# A minibinder against a TonB family protein from Ottowia beijingensis

This site on the Ottowia beijingensis TonB family protein posed a problem of mixed chemistry. Methionine, proline and aromatic side chains lay among arginines, acids and exposed backbone, much of it in loops. A binder had to cover the nonpolar patches while leaving the polar groups with partners or access to water.

Target sequence: MHRLAPHPHFGLVALAAAVLAACQTPPTPEPPPPEPRPMASQTCPPVRYPATAMRIGLQGQVRVQLTVDLQGHVTQARLVEPSQLTIHSERDPDPPAAQRRAATLALERAALAIARRCTLPPVVGNYAPATAVLPFHFDLE

Starting binder, 75 residues: MSSRYDDDRDERGYYAGNSGSREARAIRYIVRLAWRLARYGDMRAARELMDLAENAPSPIREYILELLEDLLRAQ

This is the structural model for those sequences.
Amino acid sequence: MHRLAPHPHFGLVALAAAVLAACQTPPTPEPPPPEPRPMASQTCPPVRYPATAMRIGLQGQVRVQLTVDLQGHVTQARLVEPSQLTIHSERDPDPPAAQRRAATLALERAALAIARRCTLPPVVGNYAPATAVLPFHFDLE
Amino acid sequence: MSSRYDDDRDERGYYAGNSGSREARAIRYIVRLAWRLARYGDMRAARELMDLAENAPSPIREYILELLEDLLRAQ
Repeated sequence: MHRLAPHPHFGLVALAAAVLAACQTPPTPEPPPPEPRPMASQTCPPVRYPATAMRIGLQGQVRVQLTVDLQGHVTQARLVEPSQLTIHSERDPDPPAAQRRAATLALERAALAIARRCTLPPVVGNYAPATAVLPFHFDLE
Repeated sequence: MSSRYDDDRDERGYYAGNSGSREARAIRYIVRLAWRLARYGDMRAARELMDLAENAPSPIREYILELLEDLLRAQ
């Protein structure tokens, strides 16, 4: 017989399906997981505005995706690129590209460092780590 | 009462943890002073920051002092 015909492979597939079926029917119907909470319901330490960014007037938003455990502690933080940054210009010349890149990295590092120190409210009934995307604002106005 | 995730996306308090809080407003004020120092060399802003730090509780005092150190150390 051609490909895929051995009876032993059929039995292995049936075994895998049975295991999945047994896991698919827990005794409790689960509601959908709650959506990630926005920043307004979390506590973060104050983010420090890096001097390298402040000098060139680089401001805007750095977004960070958090993963939190069942106690609300952040276990992972990573950037959601690209950061939405602009120069708050008052007729100054544009900064050198390298200086802008260094300032951008400084803002992103500052946001990541503080994001790991945020606490979100625990999600009742959640069986998996929750995620949230937090905007960190760096405003000079 | 619904705990909406409203509506605070333009609030500067996100990085301070509480939108519109007294702490968030203080941080924004401190940042504005620090920026005047950084961009214009405005030493009145530096004096105001030092005065704020002298009377500020932790962690705001350390926040101000670290900003000042950062700005005054770096060229």

All structures and changes in binding were computed, and none was measured at the bench. A script chose the substitutions, and each variant was built on the running best and compared with it.

## The central helices and the strand edge

In the starting model, binder helices 3 and 5 covered the target from P46 to R55, while helix 2 lay by the target strand carrying P135 and H137.

I'd call V31K/L67F a heavy loser in predicted binding. Binder V31, on helix 3, had rested against target Y49 and L140, and L67, on helix 5, had grazed target Y49 and M54. The variant could not be placed reliably. Burying a lysine charge was a plausible cause, although the larger phenylalanine could also have crowded the patch.

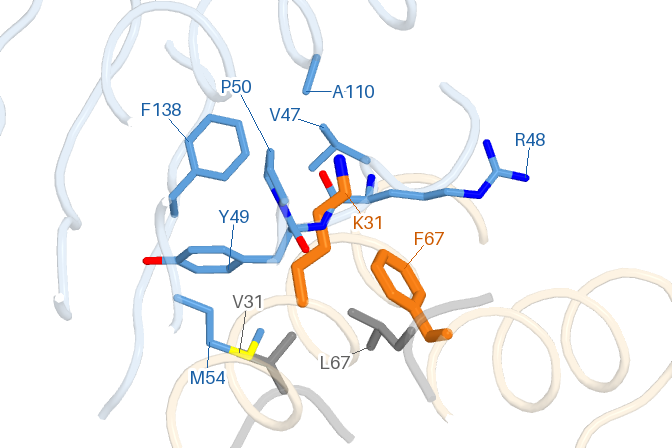
V31K/L67F laid onto the earlier pose near target Y49 and M54, with old side chains gray, new ones orange and target residues blue. Only one of the repeated predictions is pictured each time, with dashes for its possible hydrogen bonds; the text follows the consensus of the predictions, so the two can differ.

For the complex, R12P/G17L was predicted to reduce affinity. Binder loop residue R12 had formed a salt bridge with target D139, whereas proline only brushed target P135 in a shifted pose. On helix 2, L17 lost glycine's faint contact with target Q42. The missing charge pair may have mattered, as may the tighter backbone constraints of both new residues.

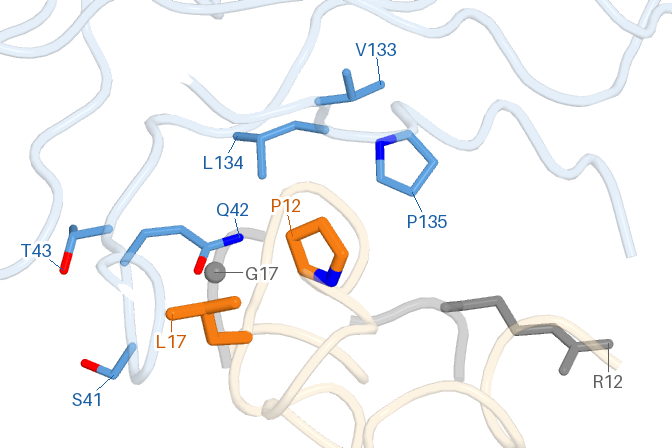
R12P/G17L near target Q42 and P135, with the old binder laid onto the new pose.

The computed verdict on Y63F/L71P was greatly reduced binding. On binder helix 5, Y63 had leaned on target R48 and hydrogen-bonded to the V47 backbone, while L71 had covered target A51 and M54 and bonded to R55 through its own backbone. No dependable pose remained. Phenylalanine lacks the hydroxyl and proline disrupts helices, so either could have been responsible.

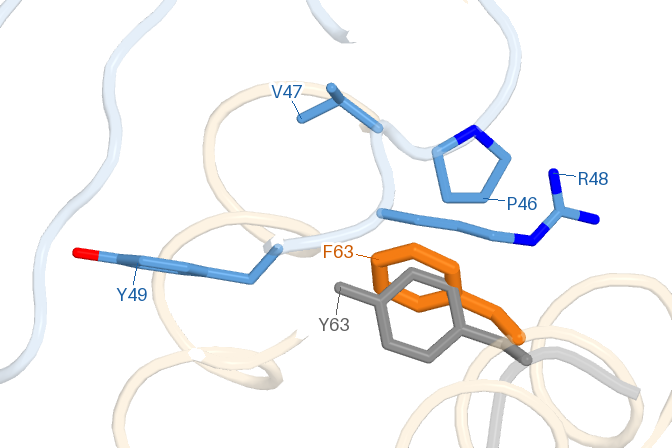
Y63F laid onto the earlier pose beside target V47, R48 and Y49.

As far as predicted binding went, G17H/W35I was severely detrimental. Binder G17 had only skimmed target Q42, but W35 on helix 3 had spanned target M54, H88 and L140 and donated a hydrogen bond to the M54 backbone. Isoleucine offers neither that reach nor a side-chain donor. This suggested an explanation, but the complex was too uncertain to inspect and histidine could not be cleared.

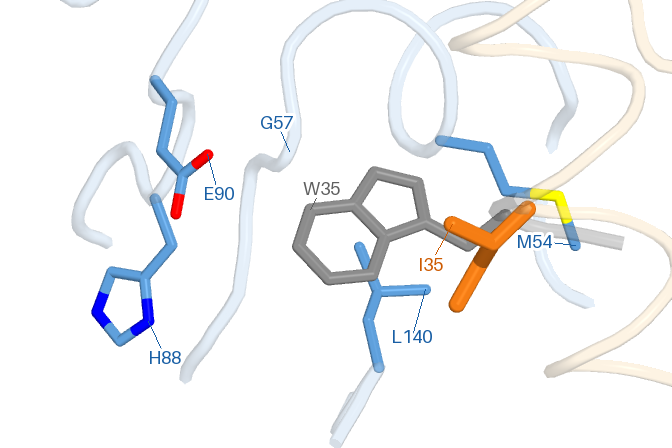
W35I with target M54, H88 and L140.

I'd call R32Y/L67Y a loser by a wide margin in modelled binding. Binder R32, on helix 3, had lain along target E141 and hydrogen-bonded to its backbone, and L67 had sat at the edge of target Y49 and M54. The variant had no trustworthy placement. As with L67F, a ring at position 67 may have been too bulky, though neither was tested alone.

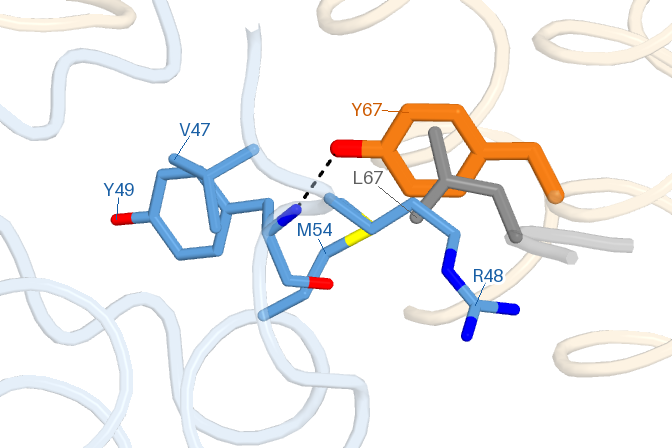
L67Y with target R48, Y49 and M54.

In complex with the target, E66R/L67I was an affinity-reducing change by prediction. On binder helix 5, the salt bridge from E66 to target R48 gave way to two arginines in contact, presumably a repulsive arrangement. I67 made only slight contact with target R48. As the pose moved, the binder gained a backbone hydrogen bond from Y14 to target H137 and lost that from D70 to target R55. The starting design remained the running best.

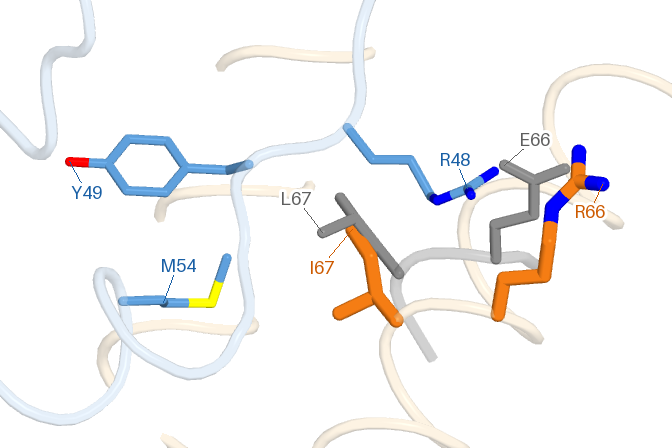
E66R/L67I with target R48, Y49 and M54.

The predicted verdict on Y14F/R39K was improved binding, and it became the running best. Binder Y14 had rested on target P135 and H137. In the new pose, F14 nestled against target C44, V47 and F136, and its backbone hydrogen-bonded to that of H137. Losing the hydroxyl may have suited this less polar setting, though the two substitutions were not separated.

On helix 3, K39 gave up arginine's salt bridge with target D92 and only grazed R91. Binder E23 reached target P46, Y63 reached target Y49, and R28 took over from R32 at the target E141 backbone. The bridge from binder E66 to target R48 also disappeared, so neither of these salt bridges appeared essential.

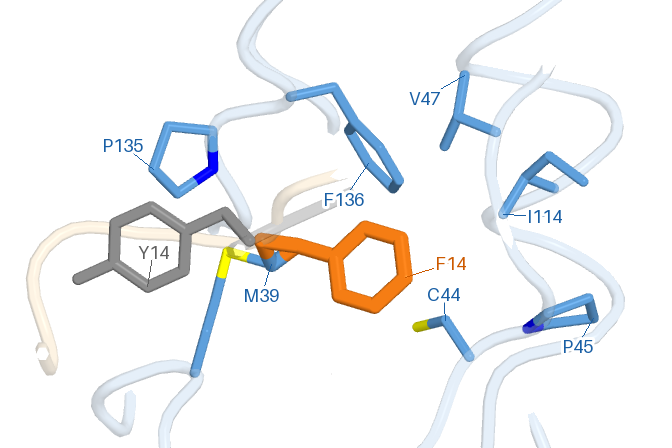
Y14F with target C44, V47, P135 and F136.

## The flanks near target C44 and R55

For modelled binding, G17S/A74S was neutral and was not kept. Binder S17 came lightly against target C44, where glycine had had no stable partner. In the binder's terminal loop, S74 made less contact with target R55 than alanine had. The pose shifted, but neither serine formed a lasting hydrogen bond to the target.

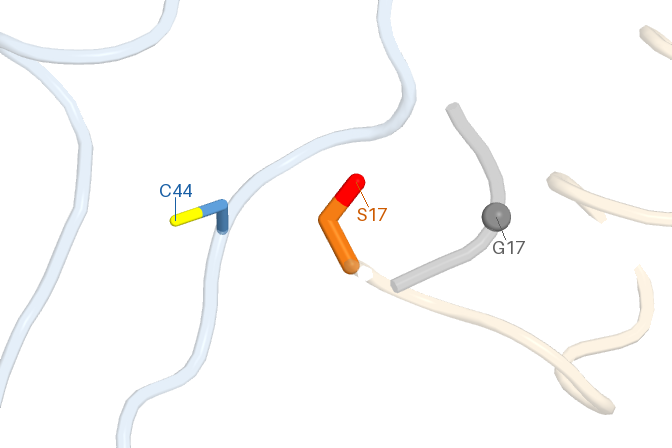
G17S near target C44, with the old binder laid onto the new pose.

I'd call D70E/A74S a predicted winner, and both substitutions were carried forward. On binder helix 5, D70 had contacted target A51. E70 extended across A51, T52 and R55, with a hydrogen bond from its backbone to R55, while S74 again only brushed that arginine. The adjusted pose brought binder I27 onto target R48 and W35 onto target H88 and E141, at the cost of binder R28's hydrogen bond. A longer acid beside an arginine seemed the likelier contributor, since A74S had just appeared in a neutral pair, but D70E was not tested alone.

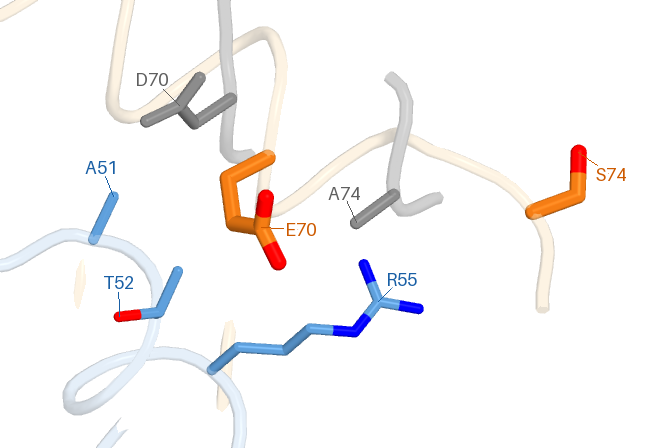
D70E/A74S with target A51, T52 and R55.

For the bound complex, G17S/S19A was computed to be affinity-neutral. Binder position 17 traded a faint contact with target V47 for a hydrogen bond to the Q42 backbone, and loop position 19 lost its slight touch on target C44. Binder F14 gained contact with target V47 and H137, while Y15 left target H137 and W35 left target H88. Gains and losses may have cancelled.

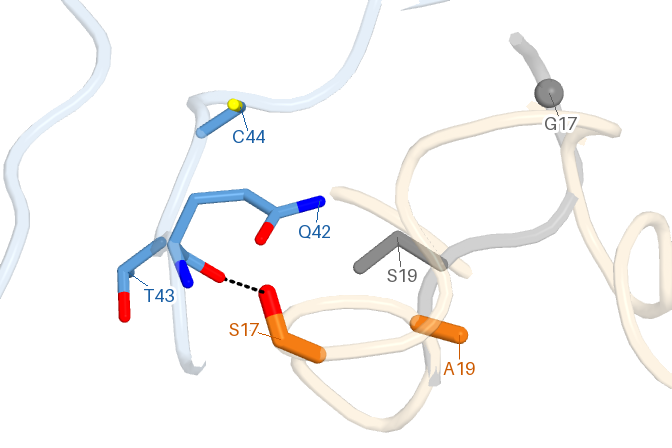
G17S/S19A near target Q42, T43 and C44, with the old binder laid onto the new pose.

The verdict on Y5F/S19A was essentially unchanged predicted binding. Neither ring at position 5, on binder helix 1, engaged the target consistently, and A19 gave up only a marginal contact with target C44. Both hydroxyls seemed dispensable.

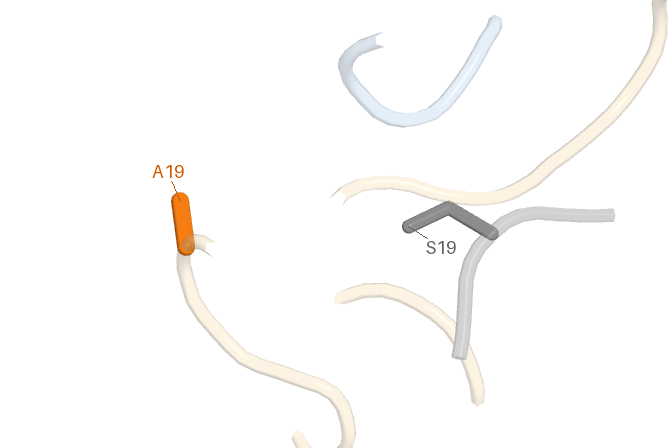
S19A with the old binder laid onto the new pose and no target residue close enough to draw.

As far as expected binding went, G17S/N55Y was neutral. Binder position 17 exchanged a glancing contact with target V47 for one with C44, and position 55, on binder helix 4, had no regular target partner before or after. Binder W35 slipped off target H88 without evident cost. The running best stayed as it had been since D70E/A74S.

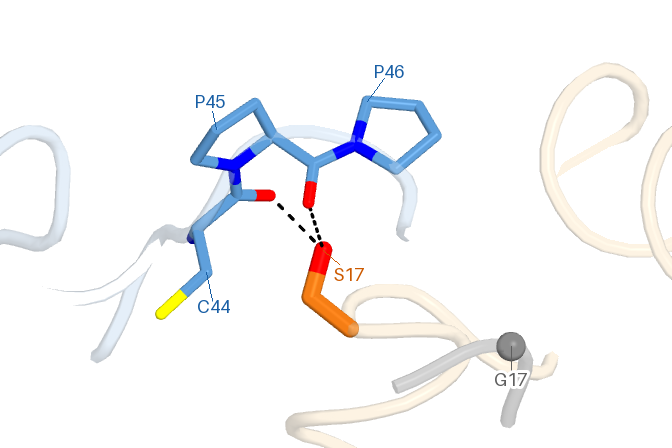
G17S near target C44, P45 and P46, with the old binder laid onto the new pose.

## Backbone contacts and the target's R48 loop

I'd call R4T/L37N a major loser for computed binding. Binder R4, on helix 1, had made no persistent target contact, while the backbone of L37, on helix 3, had hydrogen-bonded to target R91. No credible pose emerged. Asparagine could make the same backbone bond, so the contacts did not explain the loss; leucine may have supported the binder's own fold.

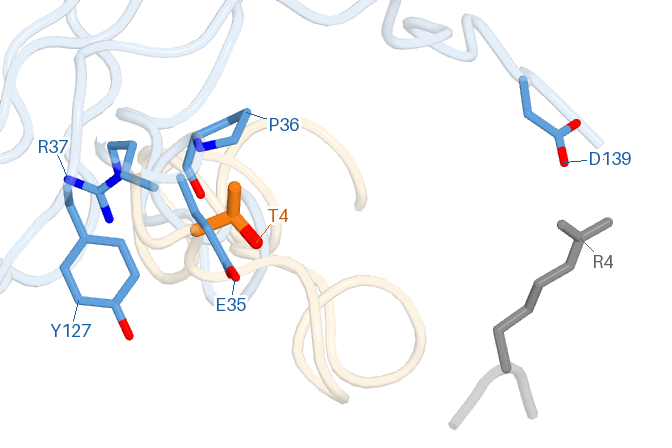
R4T laid onto the earlier pose near target E35, R37 and D139.

For the binder on its target, A16V/L37M was predicted to lower affinity. Binder A16, on helix 2, had fitted against target F138 and shared a backbone hydrogen bond with H137. Valine kept neither, perhaps because its branched side chain prevented so close an approach. M37 lost the bond to target R91, and binder A38 and L71 drew away from target M54. Either substitution could have driven that shift.

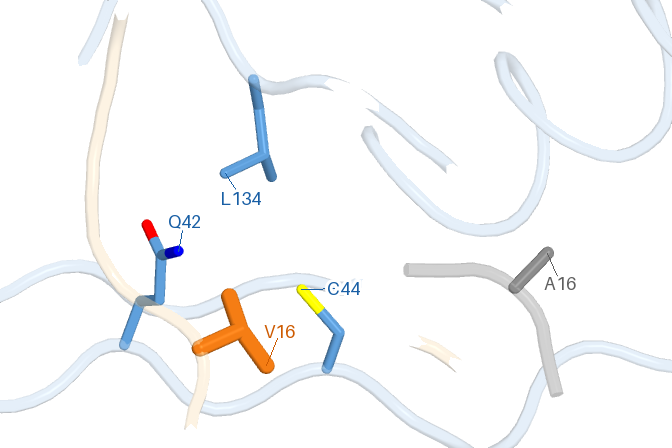
A16V near target Q42, C44 and L134, with the old binder laid onto the new pose.

The modelled verdict on Y15M/Y63W was improved binding, making it the running best. On binder helix 2, Y15 had lain against target H137, whereas methionine only skimmed V47 and H137. W63 retained tyrosine's contacts with target R48 and Y49, including a hydrogen bond to the Y49 backbone. An indole keeps a donor and offers arginine a broader face, which may have helped, though Y15M could also have contributed. Binder I60 replaced I27 against target R48, while W35 left target E141 and A38 left target M54.

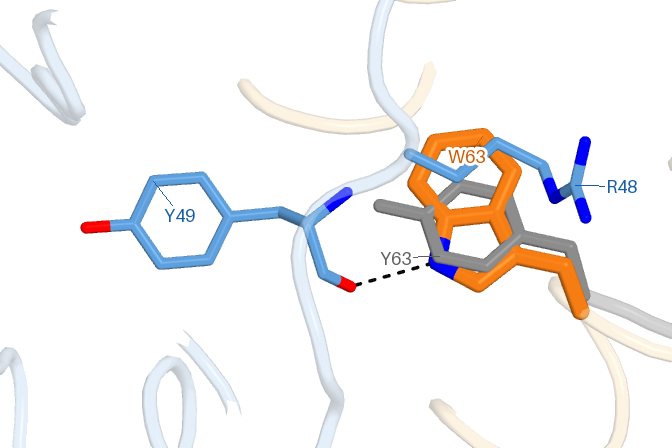
Y63W beside target R48 and Y49, with the old binder laid onto the new pose.

## The binder's termini and the rim

As for predicted binding, S2N/S74Q was neutral. Binder position 2, in the N-terminal loop, found no steady partner with either side chain. Q74 touched target R55 as lightly as serine had, so its extra length apparently added nothing.

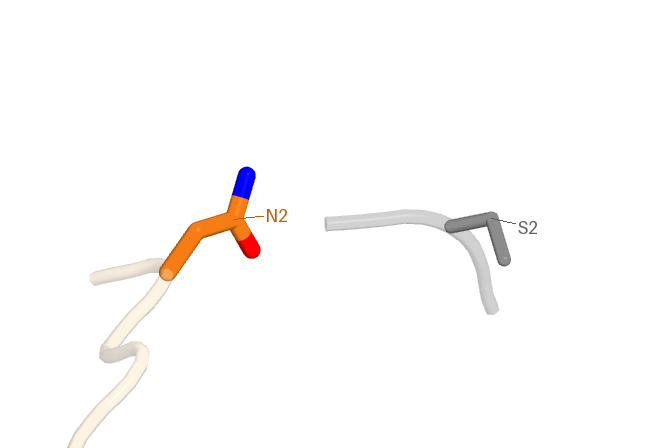
S2N with the old binder laid onto the new pose and no target residue within drawing range.

I'd call E48L/Q75F a severe loser in predicted binding. The binder's terminal Q75 had rested against target R55 and hydrogen-bonded to D92, a bond that a phenyl ring cannot make. Binder E48, on helix 4, had had no regular target contact, but leucine there might have disturbed the fold. With no reliable pose, the cause stayed open.

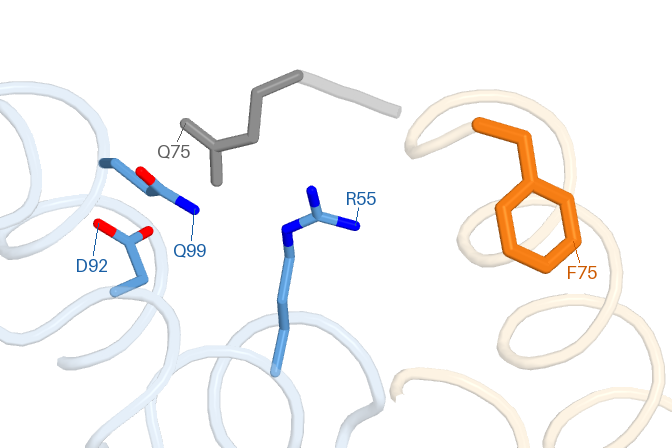
Q75F laid onto the earlier pose near target R55, D92 and Q99.

In the modelled complex, R4A/E23Y was an affinity-neutral change. On binder helix 3, Y23 met target P46 as glutamate had, and position 4 stayed disengaged. Binder V31 lost contact with target M54, and L37 lost its backbone bond to target R91. Tolerance of both that lost bond and R4A suggested that the earlier declines at position 37 might have involved the leucine side chain itself.

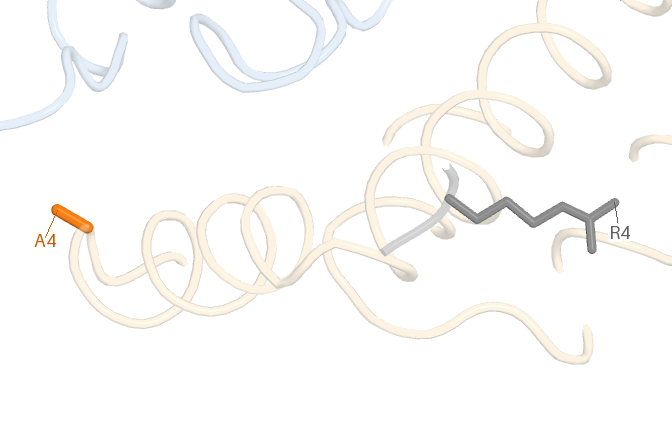
R4A with the old binder laid onto the new pose and no target residue near enough to show.

The computed verdict on R4L/S74D was binding about as before. Binder L4 made no sustained target contact, and D74 only brushed target R55 despite its complementary charge. Simply placing an acid near that arginine appeared insufficient.

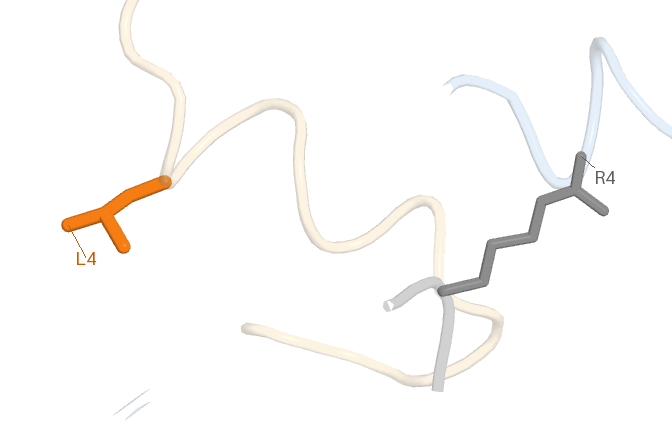
R4L with the old binder laid onto the new pose and no target residue close enough to include.

## The whole interface

The overall best design was Y14F/Y15M/R39K/Y63W/D70E/A74S. It was predicted to bind far better than the start, and its interface was modelled with confidence.

Final binder: MSSRYDDDRDERGFMAGNSGSREARAIRYIVRLAWRLAKYGDMRAARELMDLAENAPSPIREWILELLEELLRSQ

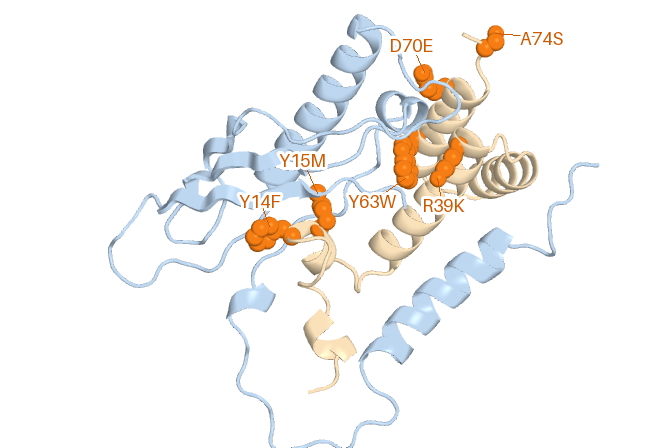
The final complex, with the target pale blue, the binder pale orange and side chains that differ from the start as orange spheres.

The predictions favored a nonpolar centre, with binder V31, A34, W35, L67 and L71 gathered around target M54. Beside it they favored an aromatic hydrogen-bond donor at binder position 63, against target R48 and Y49, and glutamate at 70, which formed a salt bridge with target R55 in the final model. On the flanks, the preferred binder had phenylalanine at 14, finally against target Q42 and L134, a small residue at 16, leucine at 37 and a polar donor at 75 for target D92. Binder positions 2, 4, 5, 19, 23, 55 and 74 each tolerated some change, and 17 accepted serine.

Because substitutions came in pairs, the warnings remained inferences. The predictions argued against charge at binder position 31, a smaller side chain at 35, rings at 67 and proline at 12 or 71. They also disfavored branching at 16, bulk at 17, replacing L37, phenylalanine at 75 and a positive charge at 66 facing target R48.